# Fitting a strand and a helix to a DUF3768 surface

How does a small protein grip a surface that combines greasy side chains, an exposed strand edge and neighbouring opposite charges? The first need cover from water, the second needs hydrogen-bond partners, and the charges can attract and repel the same side chain. That is the problem our target, a DUF3768 domain-containing protein from Hyphomicrobiales, poses for a 64-residue minibinder.

Here is the target: MLNDTNTATIRSLNDGFRRNLVFGGTVLLTQGVTCLEPDRLAELLEAVRTFDSFTPDNDPHGEHDFGAIDQNAVRYFWKIDYYDLSKKAYSPDPANSTVTQRVMTIMRADEY

And here is the starting binder: MKLYEFKLEITAKNKKGEEEKGTYIFYATDDIDIIVITKFITRKLEDDEGYTDVKIKIFKKQLN

Here is the predicted structure of the unmutated complex.
């Protein structure tokens, strides 16, 4: 199914940011993630980068802005939120990176 | 227990030699091994994404 041009652009920006995991926005790690032992933290971050398990049920708008990862019997979420440049409100146009501040939060599911 | 906000400001040069900037923010107690996170970032940028000249500035702020 072909998504509209705005959705495809948002998805591309989100995928690029997530795959890179550094450039394209701000990455926020919660305490539930930072408490992991070093190898487990690296595994989780790599799992976020390589995540491709999008379905119509978990990604109904096709934006690739949320996912769940099960690691060592613990469930984690990652999600990308779109803010305006001041970070005081939602972005006026998430498909336009020049007016959008992306924030990707990686957290335990019980922190959400 | 003391909780801190850590902020990493990352710069690197992409394949075209252009400088890019990114930010990590995370919340942790003082016993976090920050080197694990900085090594992960540097390795992924250099080995997987073709960046060079990776530089990371670390800022730490007590929250409580």
């Amino acid at each position: 199914m072909l998504n509209d041009t705005n959705t495809a652009t948002i998805r591309s920006l989100n995928d690029g940011f997530r795959r890179n995991l550094v450039f394209g926005g701000t990455v926020l790690l919660t305490q539930g993630v930072t408490c992991l032992e070093p190898d487990r933290l690296a595994e989780l971050l790599e799992a976020v980068r390589t995540f491709d398990s999008f379905t119509p049920d978990n990604d109904p708008h096709g934006e690739h802005d949320f996912g769940a990862i099960d690691q060592n019997a613990v469930r984690y979420f990652w999600k990308i939120d779109y803010y305006d440049l001041s970070k005081k409100a939602y972005s006026p146009d998430p498909a336009n990176s020049t007016v959008t501040q992306r924030v990707m939060t990686i957290m335990r599911a019980d922190e959400y | 227990m003391k909780l801190y906000e850590f902020k990493l400001e990352i710069t690197a040069k992409n394949k075209k030699g252009e400088e890019e900037k990114g930010t990590y923010i995370f919340y942790a107690t003082d016993d976090i091994d920050i080197i694990v996170i900085t090594k992960f970032i540097t390795r992924k940028l250099e080995d997987d994404e073709g960046y060079t000249d990776v530089k990371i500035k670390i800022f730490k702020k007590q929250l409580n």

Every structure we discuss is predicted, and every verdict on binding comes from those predictions, with nothing measured.

The binder's second strand pairs with the backbone of target V27 and L29. Its helix lies across target P38, L41 and L45, reaching E46 and R49, while side chains from strands and helix gather around the target's V22–F23 loop. Mutations always refer to the binder, and we compare each variant with the incumbent, the best design so far.

## 1. G22D and L45H

Together, G22D and L45H are predicted to impair binding severely. In the incumbent, binder G22 grazes the target loop, and binder L45 rests against its V22 and F23. The variant cannot be placed reliably, so we can only infer crowding or misplaced polarity, without singling out either mutation.

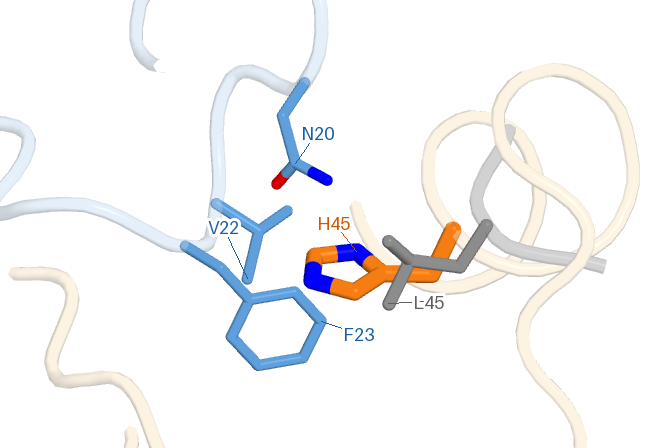
L45H overlaid on the incumbent's pose, with the old side chain gray, the new one orange, and target N20, V22 and F23 blue. The close-ups each come from a single predicted structure, whose polar contacts are dashed; only those that persist from model to model count as bonds in the text.

## 2. I10V and Y51F

I10V with Y51F leaves predicted affinity about the same. On the binder's first strand, valine still reaches target V22 and F23. Binder F51, in a loop, loses tyrosine's hydrogen bond to target N20 but stays against F23, suggesting that this bond is dispensable. We keep the incumbent.

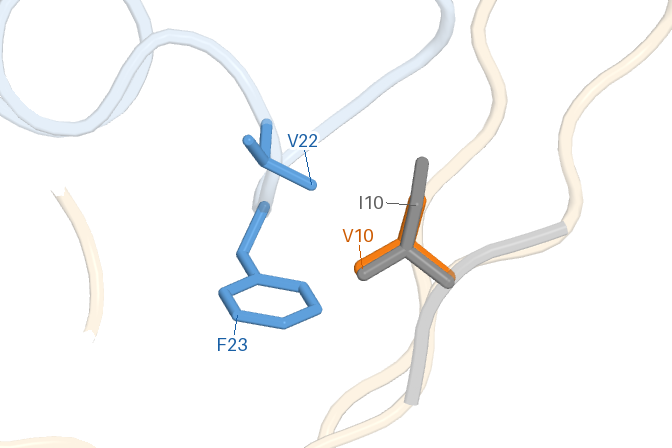
I10V beside target V22 and F23.

## 3. Y24R and E49T

For Y24R with E49T, the predicted effect is strongly negative. Binder Y24 nestles among target L21, V22, V27 and L29 and hydrogen-bonds to the L21 backbone, while binder E49 pairs with target R49. The variant has no trustworthy pose. Charge in a hydrophobic niche is a plausible cause, though Y24R is not tested alone.

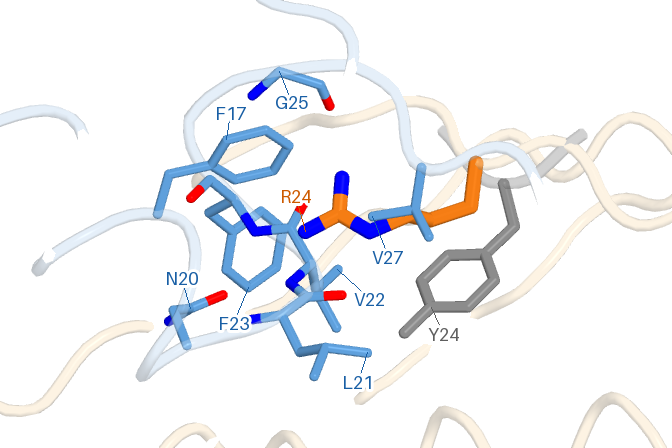
Y24R overlaid on the incumbent's pose, among target F17, N20, L21, V22, F23, G25 and V27.

## 4. T23K and I37R

The variant carrying T23K and I37R is expected to be a much weaker binder. Binder K23 preserves the backbone pairing with target V27 but approaches the like-charged target K87. On the helix, binder R37 trades isoleucine's contact with target L41 for a hydrogen bond to the target T34 backbone. Repulsion, lost hydrophobic contact or both could be responsible.

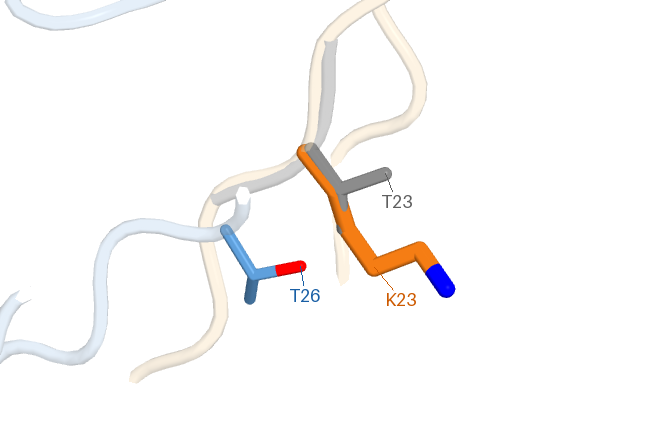
T23K next to target T26.

## 5. G22N

G22N alone is expected to reduce affinity sharply. The binder's glycine only skims target V22, F23 and G25, yet with asparagine no dependable complex emerges. Presumably the strand passes too close to the loop to admit this side chain, which would also fit the earlier G22D variant.

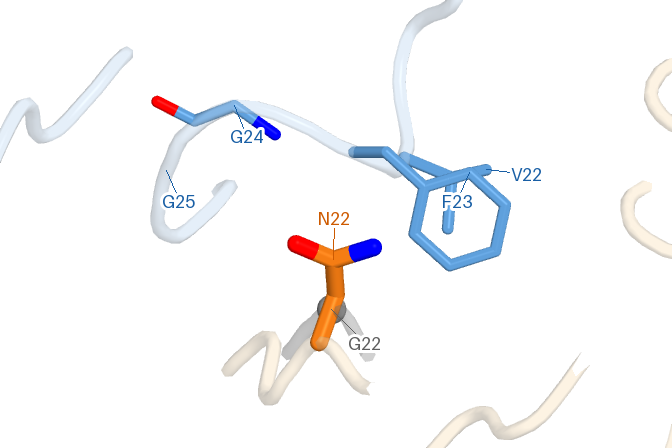
G22N overlaid on the incumbent's pose, near target V22, F23, G24 and G25.

## 6. F26D

F26D has a large negative predicted effect. The binder's ring lies against target L29 and T34, whereas aspartate hardly reaches them. Binder T23 and Y24 also lose their hydrogen bonds to the target backbone, so the ring may help seat the whole strand.

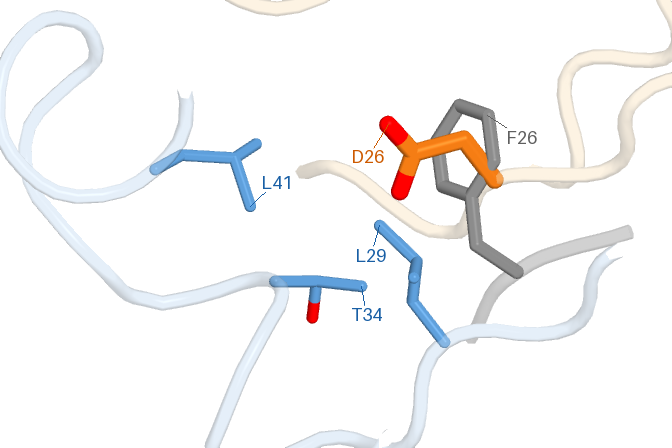
F26D with target L29, T34 and L41.

## 7. E49N

E49N is predicted to leave binding essentially unchanged. The binder's helix gives up a salt bridge to target R49, which asparagine merely brushes. Ion pairs compete with water, which may explain the small cost. The incumbent stays.

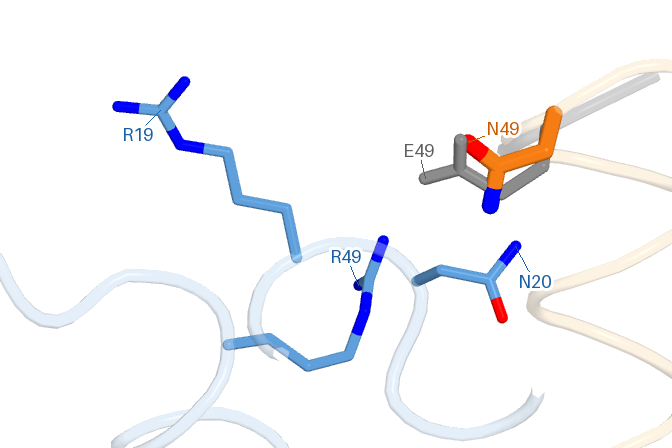
E49N near target R19, N20 and R49.

## 8. I32V

With I32V, the predicted effect is neutral. Shortening this helix residue removes most of its contact with target T34, which apparently contributes little. The mutation is not carried forward.

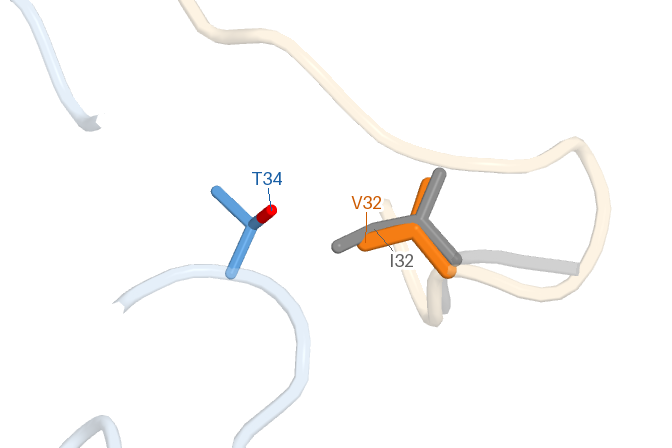
I32V beside target T34.

## 9. A28Y

A28Y is predicted to impair binding greatly. Alanine on the binder's second strand scarcely meets target T34, while tyrosine contacts both T34 and C35. Those added contacts do not explain the loss; perhaps the ring is too bulky here.

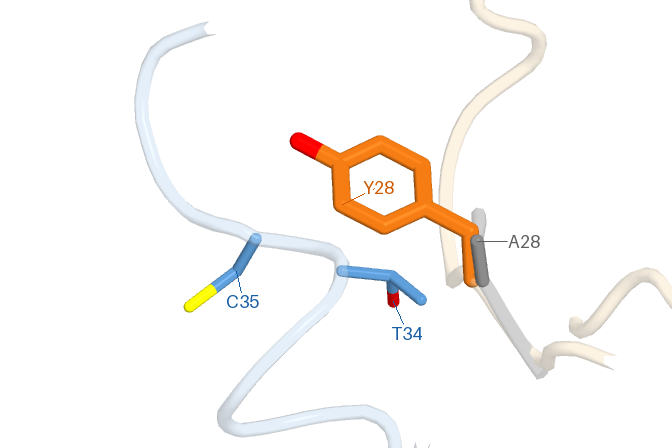
A28Y with target T34 and C35.

## 10. L3I

L3I makes no appreciable difference to expected affinity. Either isomer in this binder loop makes only glancing contact with target Q31. The starting design remains our incumbent.

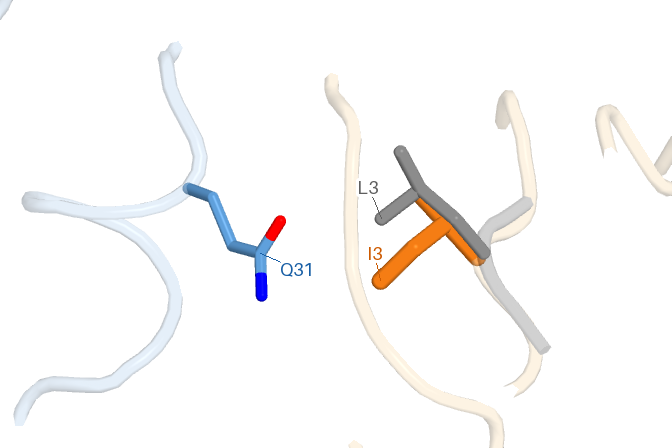
L3I near target Q31.

## 11. V36F

V36F is expected to enhance affinity greatly. Valine on the binder's helix touches target P38; phenylalanine keeps that contact and extends to target A42. In this background, the ring plausibly shields more of the target helix from water. This variant becomes the incumbent.

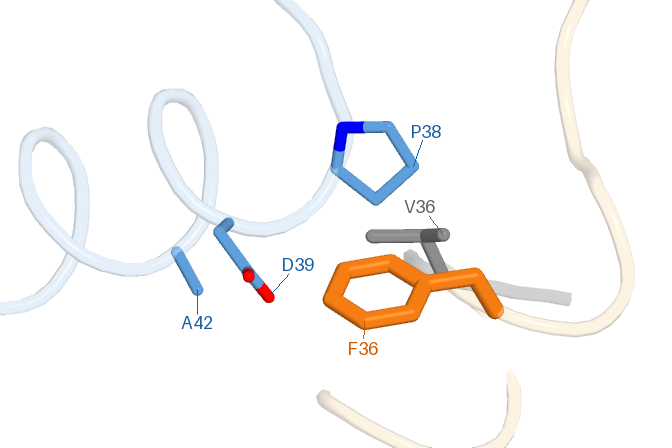
V36F with target P38, D39 and A42.

## 12. Y27F

Y27F is expected to bind about as well as the new incumbent. Both rings lie against target L28, and the hydrogen bonds to target L29 and T34 use the binder's backbone, so they survive removal of the hydroxyl. We retain tyrosine.

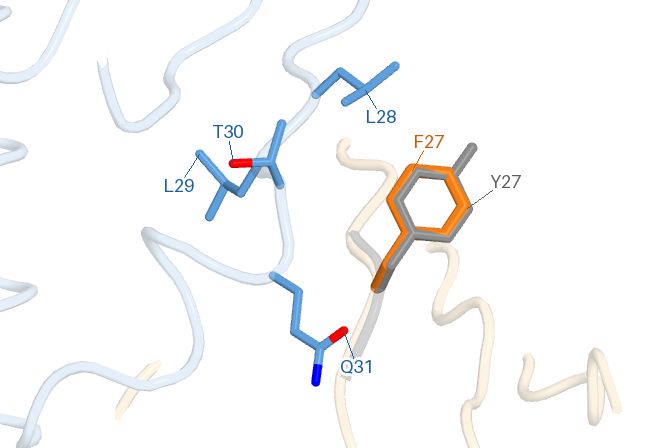
Y27F alongside target L28, L29, T30 and Q31.

## 13. F36P

F36P is expected to give a far weaker binder. Proline still touches target P38 but loses A42. It also lacks a backbone amide hydrogen, so it may disturb the binder's helix as well as covering less surface. Phenylalanine stays.

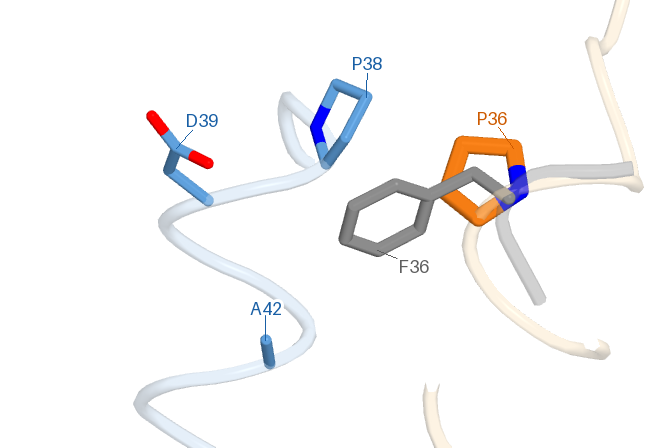
F36P with target P38, D39 and A42.

## 14. D33A and K44V

D33A with K44V is predicted to improve binding. Binder K44 forms a salt bridge with target E46 but sits near the positive target R49; valine keeps the R49 contact without either charge interaction. Binder position 33 stays marginal, shifting from target P38 toward T34, and binder F36 now reaches target L41.

Relieved repulsion or a better-seated helix could account for the gain, but we cannot divide the credit. Both mutations join the incumbent.

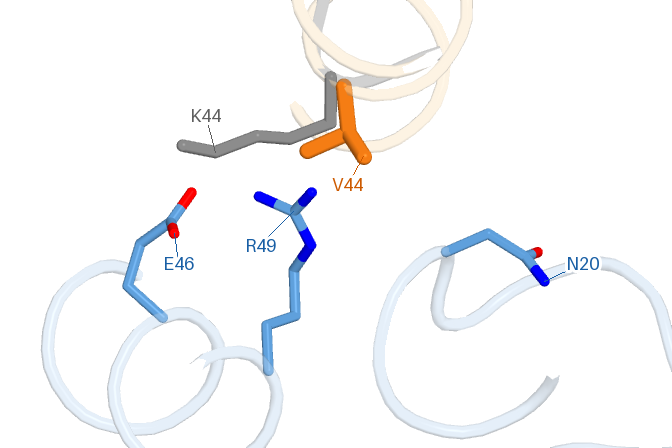
K44V near target N20, E46 and R49.

## 15. F36V and E49M

Combining F36V and E49M has a roughly neutral predicted effect. Binder V36 loses target A42 but holds P38 and L41, while binder M49 keeps contact with target N20 without the salt bridge to R49. Neither mutation is adopted.

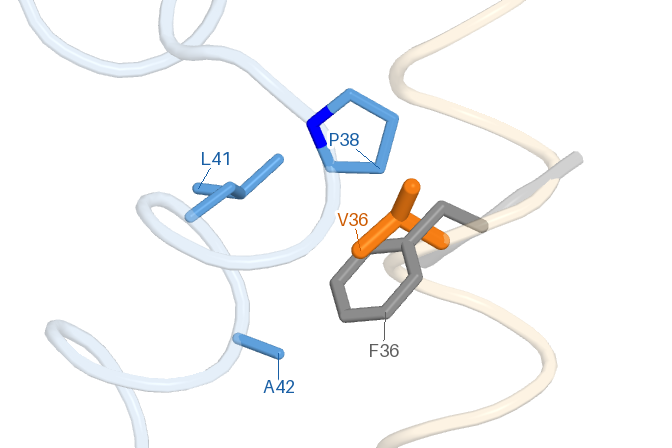
F36V with target P38, L41 and A42.

## 16. E20M and F36M

E20M with F36M leaves expected affinity about level. Binder M20 lies against target F23, as glutamate does, and binder M36 retains target P38 and A42 while losing L41. A flexible hydrophobic chain seems an adequate substitute for the ring, and the incumbent stands.

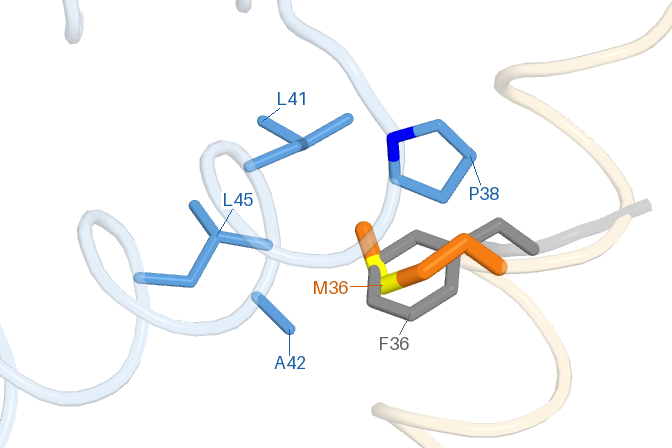
F36M among target P38, L41, A42 and L45.

## 17. F36V

F36V by itself is predicted to make little difference, so the incumbent is unchanged. Valine loses target A42 but touches P38 and L41, while binder A33 gains contact with target T34 and binder F40 with target R49.

Notice that this reverses a mutation with a large predicted benefit. With D33A and K44V present, the helix may sit well enough to do without the ring: a side chain's value depends on its neighbours.

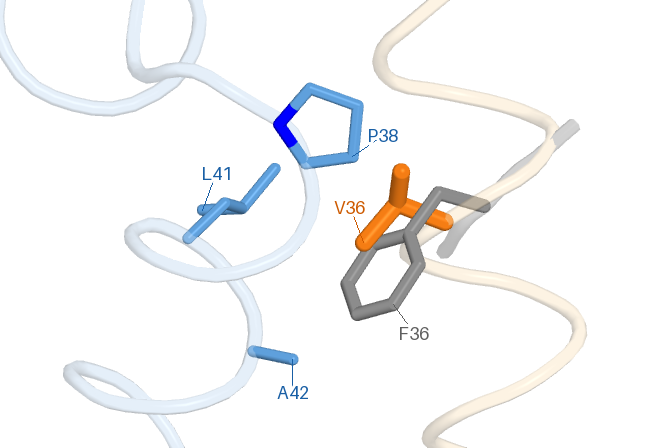
F36V beside target P38, L41 and A42.

## What this target wants

The best design carries D33A, V36F and K44V, has a confidently modelled interface, and is expected to be a much stronger binder than the start.

Here is its sequence: MKLYEFKLEITAKNKKGEEEKGTYIFYATDDIAIIFITKFITRVLEDDEGYTDVKIKIFKKQLN

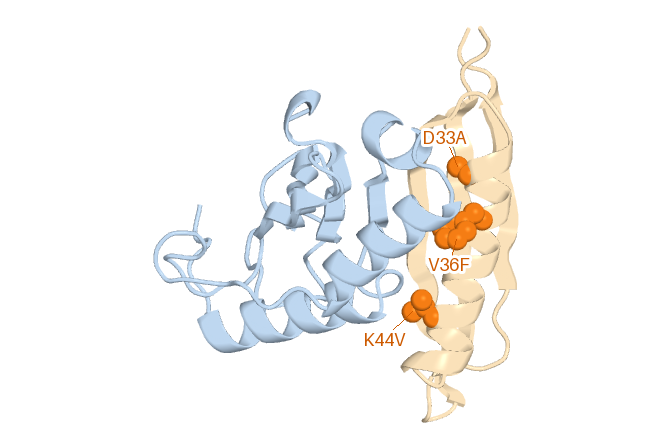
The final complex, with the target pale blue, the binder pale orange, and side chains that differ from the start as orange spheres.

The predictions favor a strand paired with target V27 and L29, with glycine at binder position 22, aromatic rings at 24 and 26, and a small residue at 28. On the binder's helix, they favor hydrophobic residues at 36 and 37, facing target P38 and L41, and at 45, facing target V22 and F23. They also favor alanine at binder position 33 together with valine at 44, after which phenylalanine, valine or methionine can serve at 36. The evidence for 24, 37 and 45 comes only from paired mutations.

The salt bridge from binder E49 and the hydroxyls of binder Y27 and Y51 appear optional. What the predictions disfavor is proline at binder position 36, added bulk where the strand runs close to the target, and charged or polar groups in place of the central hydrophobic contacts.